The target is a chemotaxis phosphatase CheX-like domain-containing protein from Virgisporangium.

Target sequence: MTTHEMPQESDLWAITEMIWASYLDPLGENPLMAGAAPHKDDDVHGSVSVTGAWDGQVVVTFSQVAAQRATAALLGIDFEEVSSADVMDAVGELVNIIGGSVKSLMPQPTVLSLPSVRTGPPGELVGTEMLVLTGTWMEEPVSIAVLESADAYAGTGGTSR

Starting nanobody (VHH), numbered sequentially rather than by an antibody scheme: EVKLVESGGGLVQPGGSLRLSCAASGSNSYMARMGWYRQTPGKQRDLVADIRLSSRTKYGDSVKGRFTISRDNTKNTVYLQMNSLKPEDTAVYYCYGKQFGGPEYWGQGTQVTVSS

Predicted structure:
């Protein structure tokens, strides 16, 4: 008789700080800072779904400049060489990394989906925001949201397990 | 562990062609960038060409228009077609790969010699 302890906001921050230190800012010169992260109409959104013993979604949102900066770091190229196709690839890989870390904190077993990446204004999110991290990276907004699926298994069609 | 396995080097006459290949093994994800650098004795490695997962390419100035880089992502393999070879292209050619946010990898090098 054990219950799984669900992650808290401090866990999401710890994951995010580790990802910045490992992938985006290894020299520690420009940490992600807690704060408001207002949406922009050209933001880049990466998402993955988690299904199984826990059903939910992880959504990462970057301003265009933050997405380009992350892309430059992940590819090891200069900021001015980043293309929009590069951003789509890099943000997809980054949301896989973040989503995999969030998945590891959930009741198991679970499966992580392939990433989905798009640009534009915020979309309609399905489910309940369980955890939200907002901040700035070198003055650019960044957010990470963990959404839990509703009782009706809000995704596409039901699953039987 | 990631390994880069090169092939295709050799001796060729000026004006000739060679095709280099490099396959990345031991990676479960695509390489963010793959490419080729070359080195002559006593000098630093110079970029010859690289190609991103997005297929965007970059070439060194001395090889533009003569060399073509390509990749096959399903085989995690990069190719360099070298045409109109000159004696100045003589060097050891190293395959290069970079994982997203991860380390860089280098092949062992393959000798290309352009001589009559």

All structures and binding outcomes described here are computed, and none comes from a measurement.

The first variant, R56→K/F100→A, ranks lower than the starting nanobody. It keeps a positive charge in CDR2 and removes an aromatic ring from CDR3. Neither design is placed reliably on the target, so contacts cannot explain the difference. The starting sequence remains the baseline.

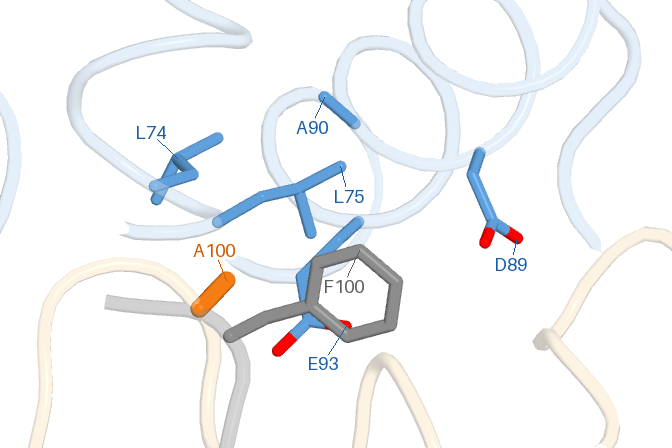
F100→A near target L74, L75, D89, A90 and E93, with the old side chain gray, the new one orange and target residues blue. Dashes in these pictures mark polar contacts in a single prediction; the text follows the consensus of the predictions, so the two can differ.

With G101→I in CDR3, predicted affinity rises sharply. The nanobody now adopts a well-defined pose, with I101 against target helix residues Y23, L74 and I97. Glycine offers this hydrophobic patch no side chain, whereas isoleucine probably buries it and may also stiffen the loop. This single swap becomes the baseline.

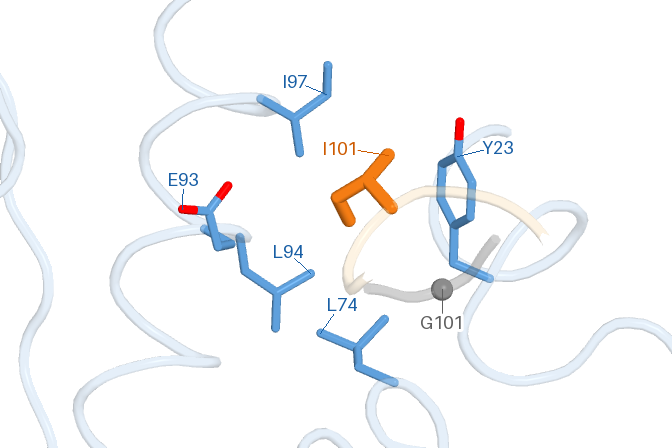
G101→I beside target Y23, L74, E93, L94 and I97.

S29→A/I101→V brings a large predicted loss. In the baseline, CDR1 residue S29 only grazes target E93, while I101 sits on the hydrophobic patch; the variant has no dependable pose. Valine is one carbon smaller and may cover the patch poorly, although the two swaps are not separated.

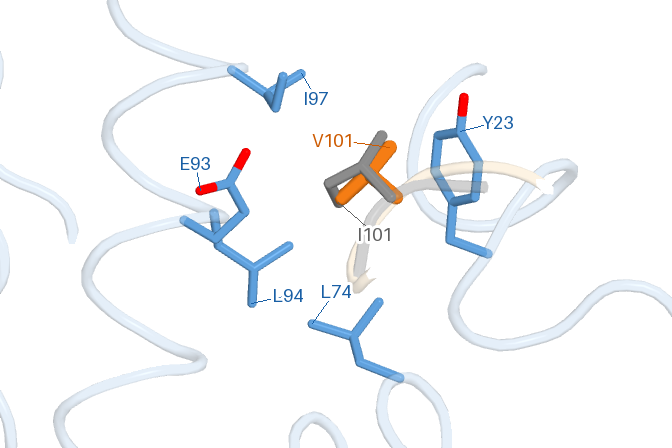
I101→V with target Y23, L74 and I97.

R52→T/I101→V is strongly disfavored by the calculation. Baseline R52, in CDR2, lies against target L75 and D86, forms a salt bridge with D86 and hydrogen-bonds to the E81 backbone. Threonine has neither the reach nor the charge for this, and the pose becomes uncertain. The recurrence of V101 casts suspicion on valine, but either swap could account for the loss.

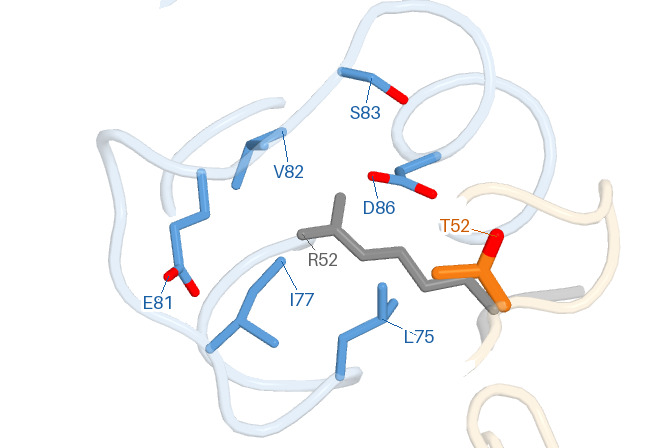
R52→T laid onto the baseline pose, near target L75, E81 and D86.

Predicted affinity rises with R56→T/K58→R, and both CDR2 swaps are carried forward. R58 keeps the salt bridge that lysine makes with target E81 and adds packing against it, perhaps through its broader guanidinium group. Where R56 rests on target S83, T56 only brushes S83 and D86. Binder A32 and R52 also lose packing on target L75, and R52 on D86. The fuller E81 contact may outweigh these losses, but neither swap is isolated.

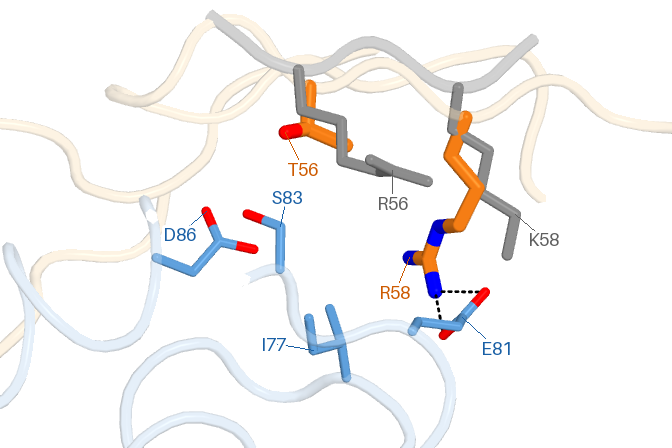
R56→T/K58→R beside target I77, E81, S83 and D86.

S54→T/I101→Y ranks far below the new baseline. The nanobody shifts: position 54 leaves target A85 and its hydrogen bond with D86 for S10 and D11. Position 101 leaves target Y23 and I97 for M6, P7, M106, P107 and M130, with a backbone hydrogen bond to E5. Binder R52 and K98 lose their hydrogen bonds to the target backbone, and F100 its contact with target D89. Tyrosine may fit the original patch poorly, though T54 could contribute.

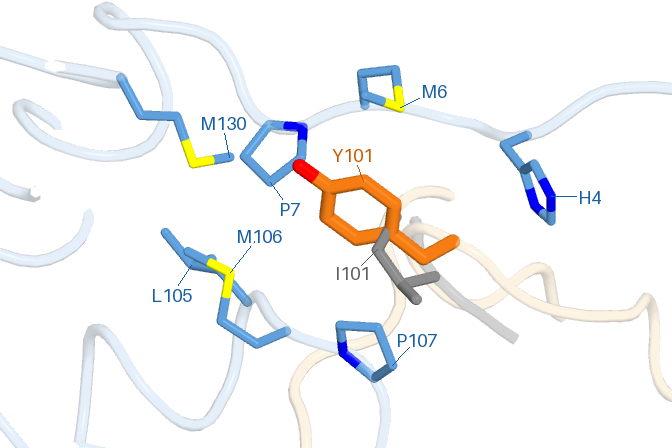
I101→Y, with the old binder laid onto the variant's pose, near target M6, P7, M106, P107 and M130.

Y30→I/K98→R gives a predicted gain and becomes the baseline. Position 30, in CDR1, makes no persistent target contact as either residue. In CDR3, K98 hydrogen-bonds to the backbone of target L74, whereas R98 bonds to the backbones of A73, L74 and L75 and lies against L75. Arginine's spread of donors suits the exposed carbonyls at a helix end, making it the likelier cause, although an indirect effect of I30 is possible.

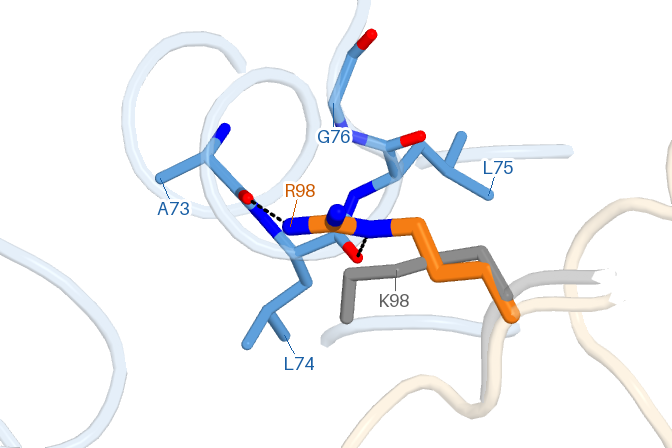
K98→R with target A73, L74, L75 and G76.

For F100→Y/G102→L, predicted affinity falls steeply. Y100 retains the phenylalanine's contacts with target L74, L75, D89, A90 and E93. G102 touches target Y23 only lightly, and L102 has no lasting contact. These small differences do not explain the loss; one possibility is that CDR3 needs glycine's backbone freedom at 102.

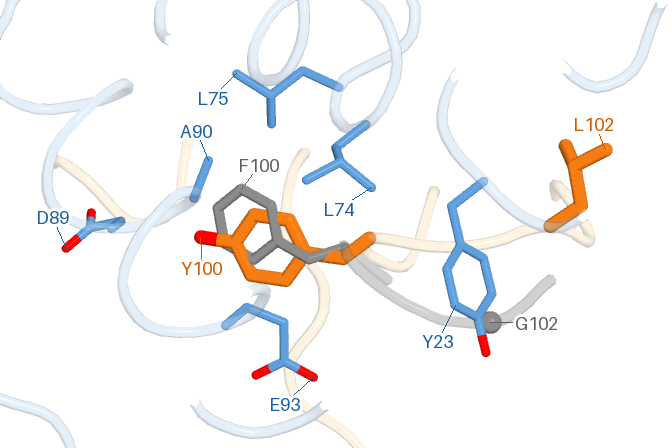
F100→Y/G102→L near target Y23, L74, L75, D89, A90 and E93.

The calculation strongly disfavors L53→I/F100→S. In the baseline, CDR2 residue L53 rests on target D89, and F100 spans the surface from target L74 and L75 to D89, A90 and E93. The variant cannot be placed with confidence. Replacing a broad ring with a small polar group probably leaves that surface uncovered, though I53 may share responsibility.

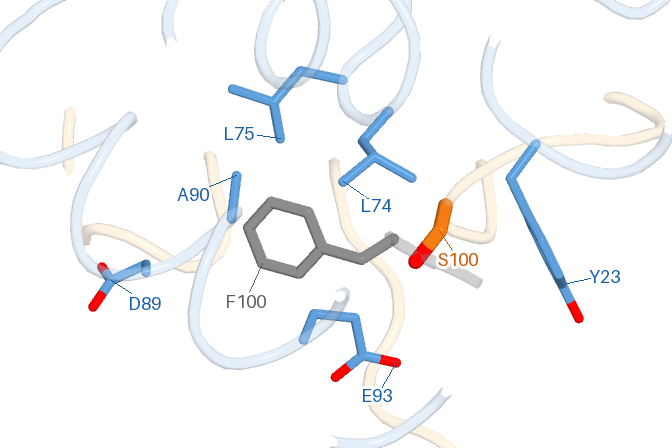
F100→S beside target L74, L75, D89, A90 and E93.

A large predicted loss follows L53→I/R58→N. Packing between position 53 and target D89 dwindles to a glancing contact, and N58 scarcely reaches target E81, with which R58 forms a salt bridge. A short, neutral amide cannot replace that charge pair. This is a plausible cause, but β-branched I53 is again present and may carry its own cost.

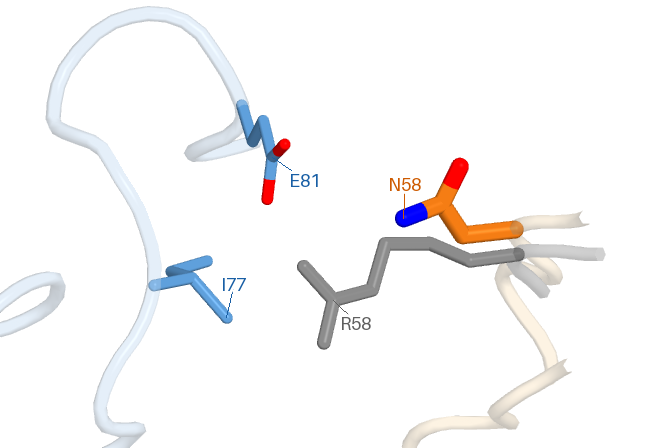
R58→N with target I77 and E81.

L53→F/F100→Y leaves predicted affinity essentially unchanged, and the baseline is kept. F53 meets target D89 more lightly than leucine does, while Y100 covers the same target residues as F100. Unless the swaps offset each other, tyrosine is tolerated at 100, which points to L102 as the main liability in F100→Y/G102→L. Close packing at 53 also appears dispensable here.

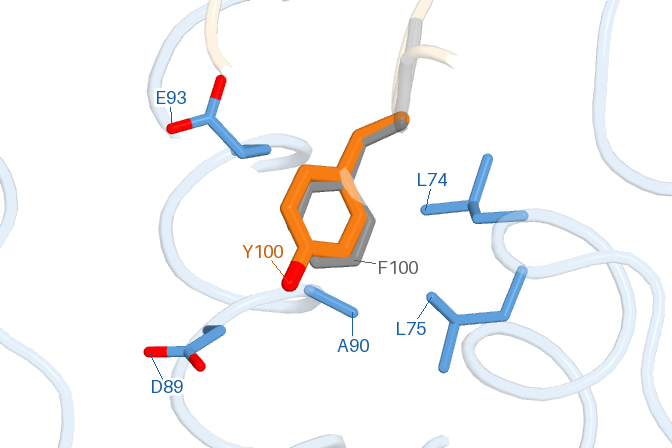
F100→Y near target L74, L75, D89, A90 and E93.

L53→K/T56→Y/I101→L ranks higher, and all three swaps enter the baseline. K53 still lies against target D89 and brings a complementary charge, although no salt bridge is modelled. Y56 rests on target S83, which threonine only skims. I101 contacts target Y23 and I97 in the preceding baseline, and L101 extends this to L74 and E93, suggesting that branching farther from the backbone suits the patch. The gain belongs to the combination.

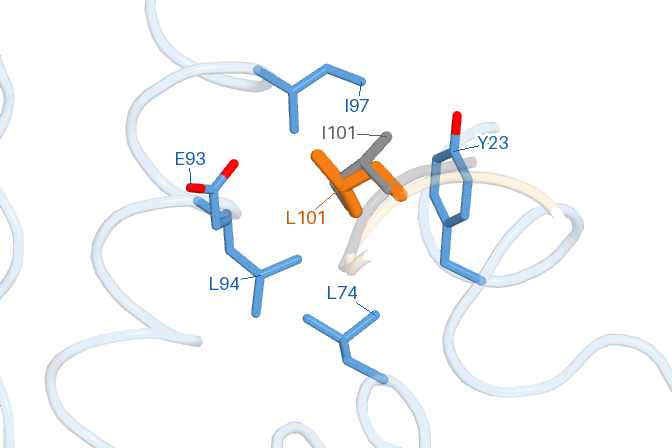
I101→L beside target Y23, L74, E93, L94 and I97.

With R33→S/R98→W, predicted affinity falls sharply. Baseline R33, in CDR1, hydrogen-bonds to the backbone of target L75 and G76 and lies against I77, while R98 bonds to the backbone from A73 to L75. Together they grip the end of a target helix and the following loop. Serine is probably too short and tryptophan too poor in donors to substitute, and no reliable pose emerges.

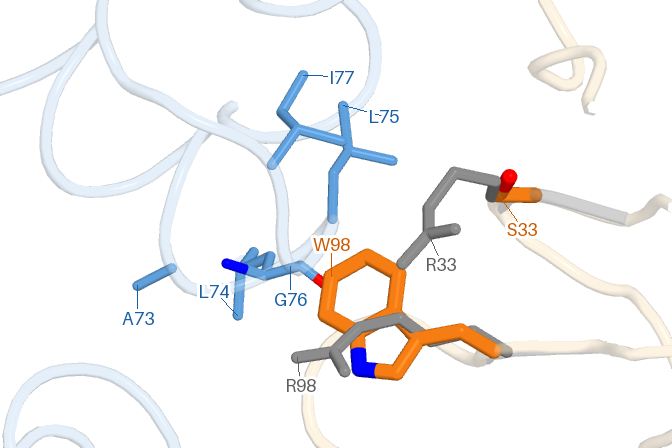
R33→S/R98→W laid onto the baseline pose, near target A73 through I77.

R98→Q/L101→F/G102→F ranks far lower. Its placement is uncertain, so only the baseline contacts guide interpretation. Glutamine lacks the charge and reach that R98 presents to the target backbone, F101 may be too bulky for the patch around target Y23 and I97, and F102 replaces the possibly important glycine. Their effects cannot be separated.

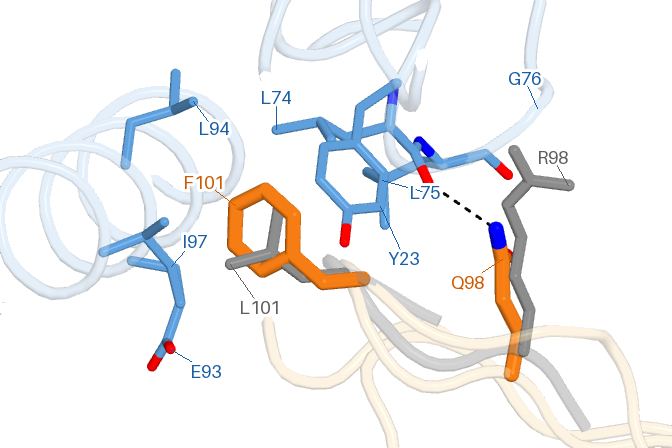
R98→Q/L101→F with target Y23, L74, L75, G76 and I97.

S54→R/L101→W produces a large predicted loss. R54 stays on target A85 and gains a salt bridge with D89, but gives up serine's packing and hydrogen bond with D86; binder K53 also loses its packing on D89. W101 keeps target Y23, E93 and I97 and adds a backbone hydrogen bond to Y23, but loses L74. The new polar contacts apparently do not compensate for the fit of the smaller residues.

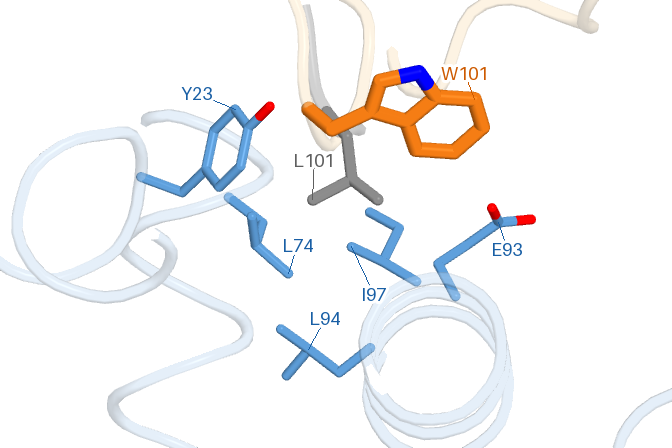
L101→W near target Y23, L74, E93, L94 and I97.

K53→L/Y56→T, which restores two earlier residues while keeping L101, is disfavored by the calculation. L53 makes only slight contact with target D89, and T56 replaces aromatic packing on target S83 with a hydrogen bond. Binder L101 also loses its packing on target L74. The K53/Y56 pair therefore contributes in this background, perhaps partly by influencing how CDR3 is seated.

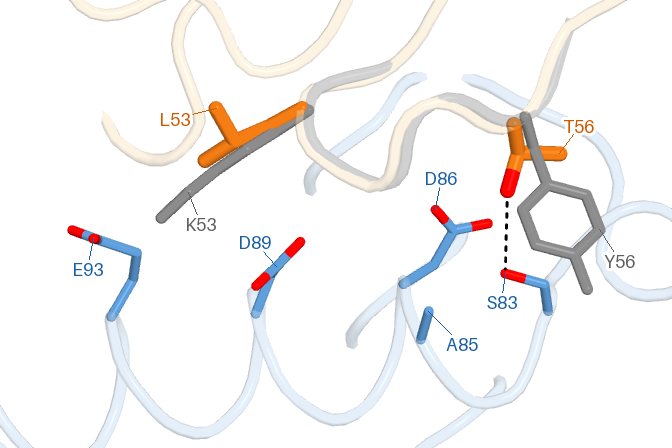
K53→L/Y56→T beside target S83, A85, D86 and D89.

Predicted affinity falls far below the baseline with R52→K/L101→Y. Baseline R52 rests on target I77, hydrogen-bonds to the E81 backbone and pairs with D86; the variant has no well-defined pose. Lysine keeps the charge but may not bridge these partners. Y101 also appears in an earlier large loss, so a strict need for arginine is not established.

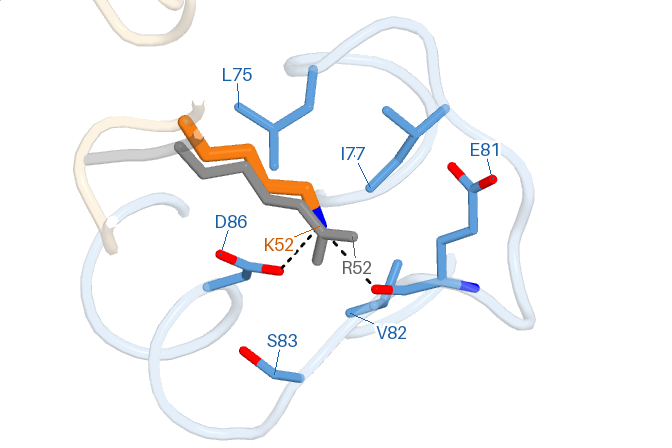
R52→K with target I77, E81 and D86.

A32→N/K53→N/R98→I is strongly disfavored by the calculation. In the baseline, A32 in CDR1 just reaches target L75, K53 lies on target D89, and R98 bonds to the target helix end. The variant's position is unresolved. Isoleucine's side chain cannot donate hydrogen bonds, which is a likely cost, though either asparagine may add to it.

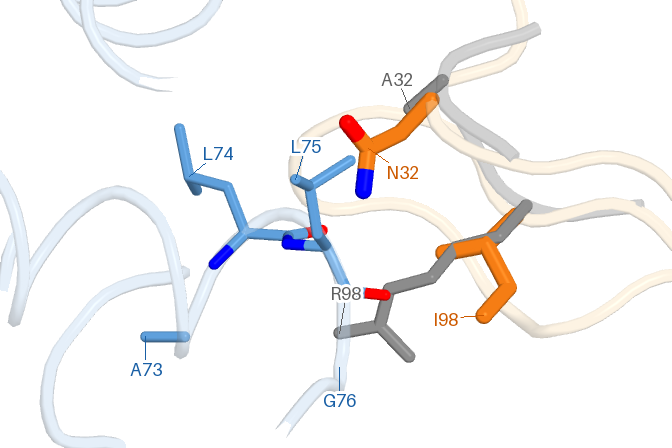
A32→N/R98→I laid onto the baseline pose, near target A73 through G76.

The best design overall is the baseline established by L53→K/T56→Y/I101→L. It differs from the start by Y30→I/L53→K/R56→Y/K58→R/K98→R/G101→L, ranks far higher and has a confidently predicted interface.

Final sequence: EVKLVESGGGLVQPGGSLRLSCAASGSNSIMARMGWYRQTPGKQRDLVADIRKSSYTRYGDSVKGRFTISRDNTKNTVYLQMNSLKPEDTAVYYCYGRQFLGPEYWGQGTQVTVSS

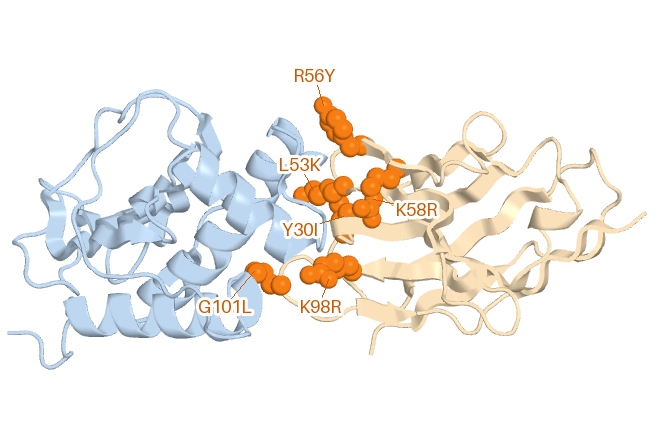
The final complex, with the target pale blue, the binder pale orange and side chains that differ from the start as orange spheres.

Against this target, the predictions favor a hydrophobic CDR3 contact flanked by basic residues. Binder position 101 is best served by a medium-sized aliphatic side chain, leucine or isoleucine, against target Y23, L74 and I97; introducing isoleucine there is the only gain traced to a single swap. Binder position 100 suits phenylalanine, or apparently tyrosine, across target L74, L75, D89, A90 and E93. Arginines at binder 33 and 98 supply hydrogen bonds to the target backbone from A73 to G76.

In CDR2, the predictions favor R52 and R58 opposite target D86 and E81, a small hydrogen-bonding serine at 54 beside target D86, and K53 with Y56 over target D89 and S83. They disfavor variants carrying valine or an aromatic residue at binder 101, a small residue at 100, a bulky replacement for G102, isoleucine at 53, or replacements for S54 or the interface arginines. Each of these cautions rests on combined swaps, so the cost of any one remains an inference.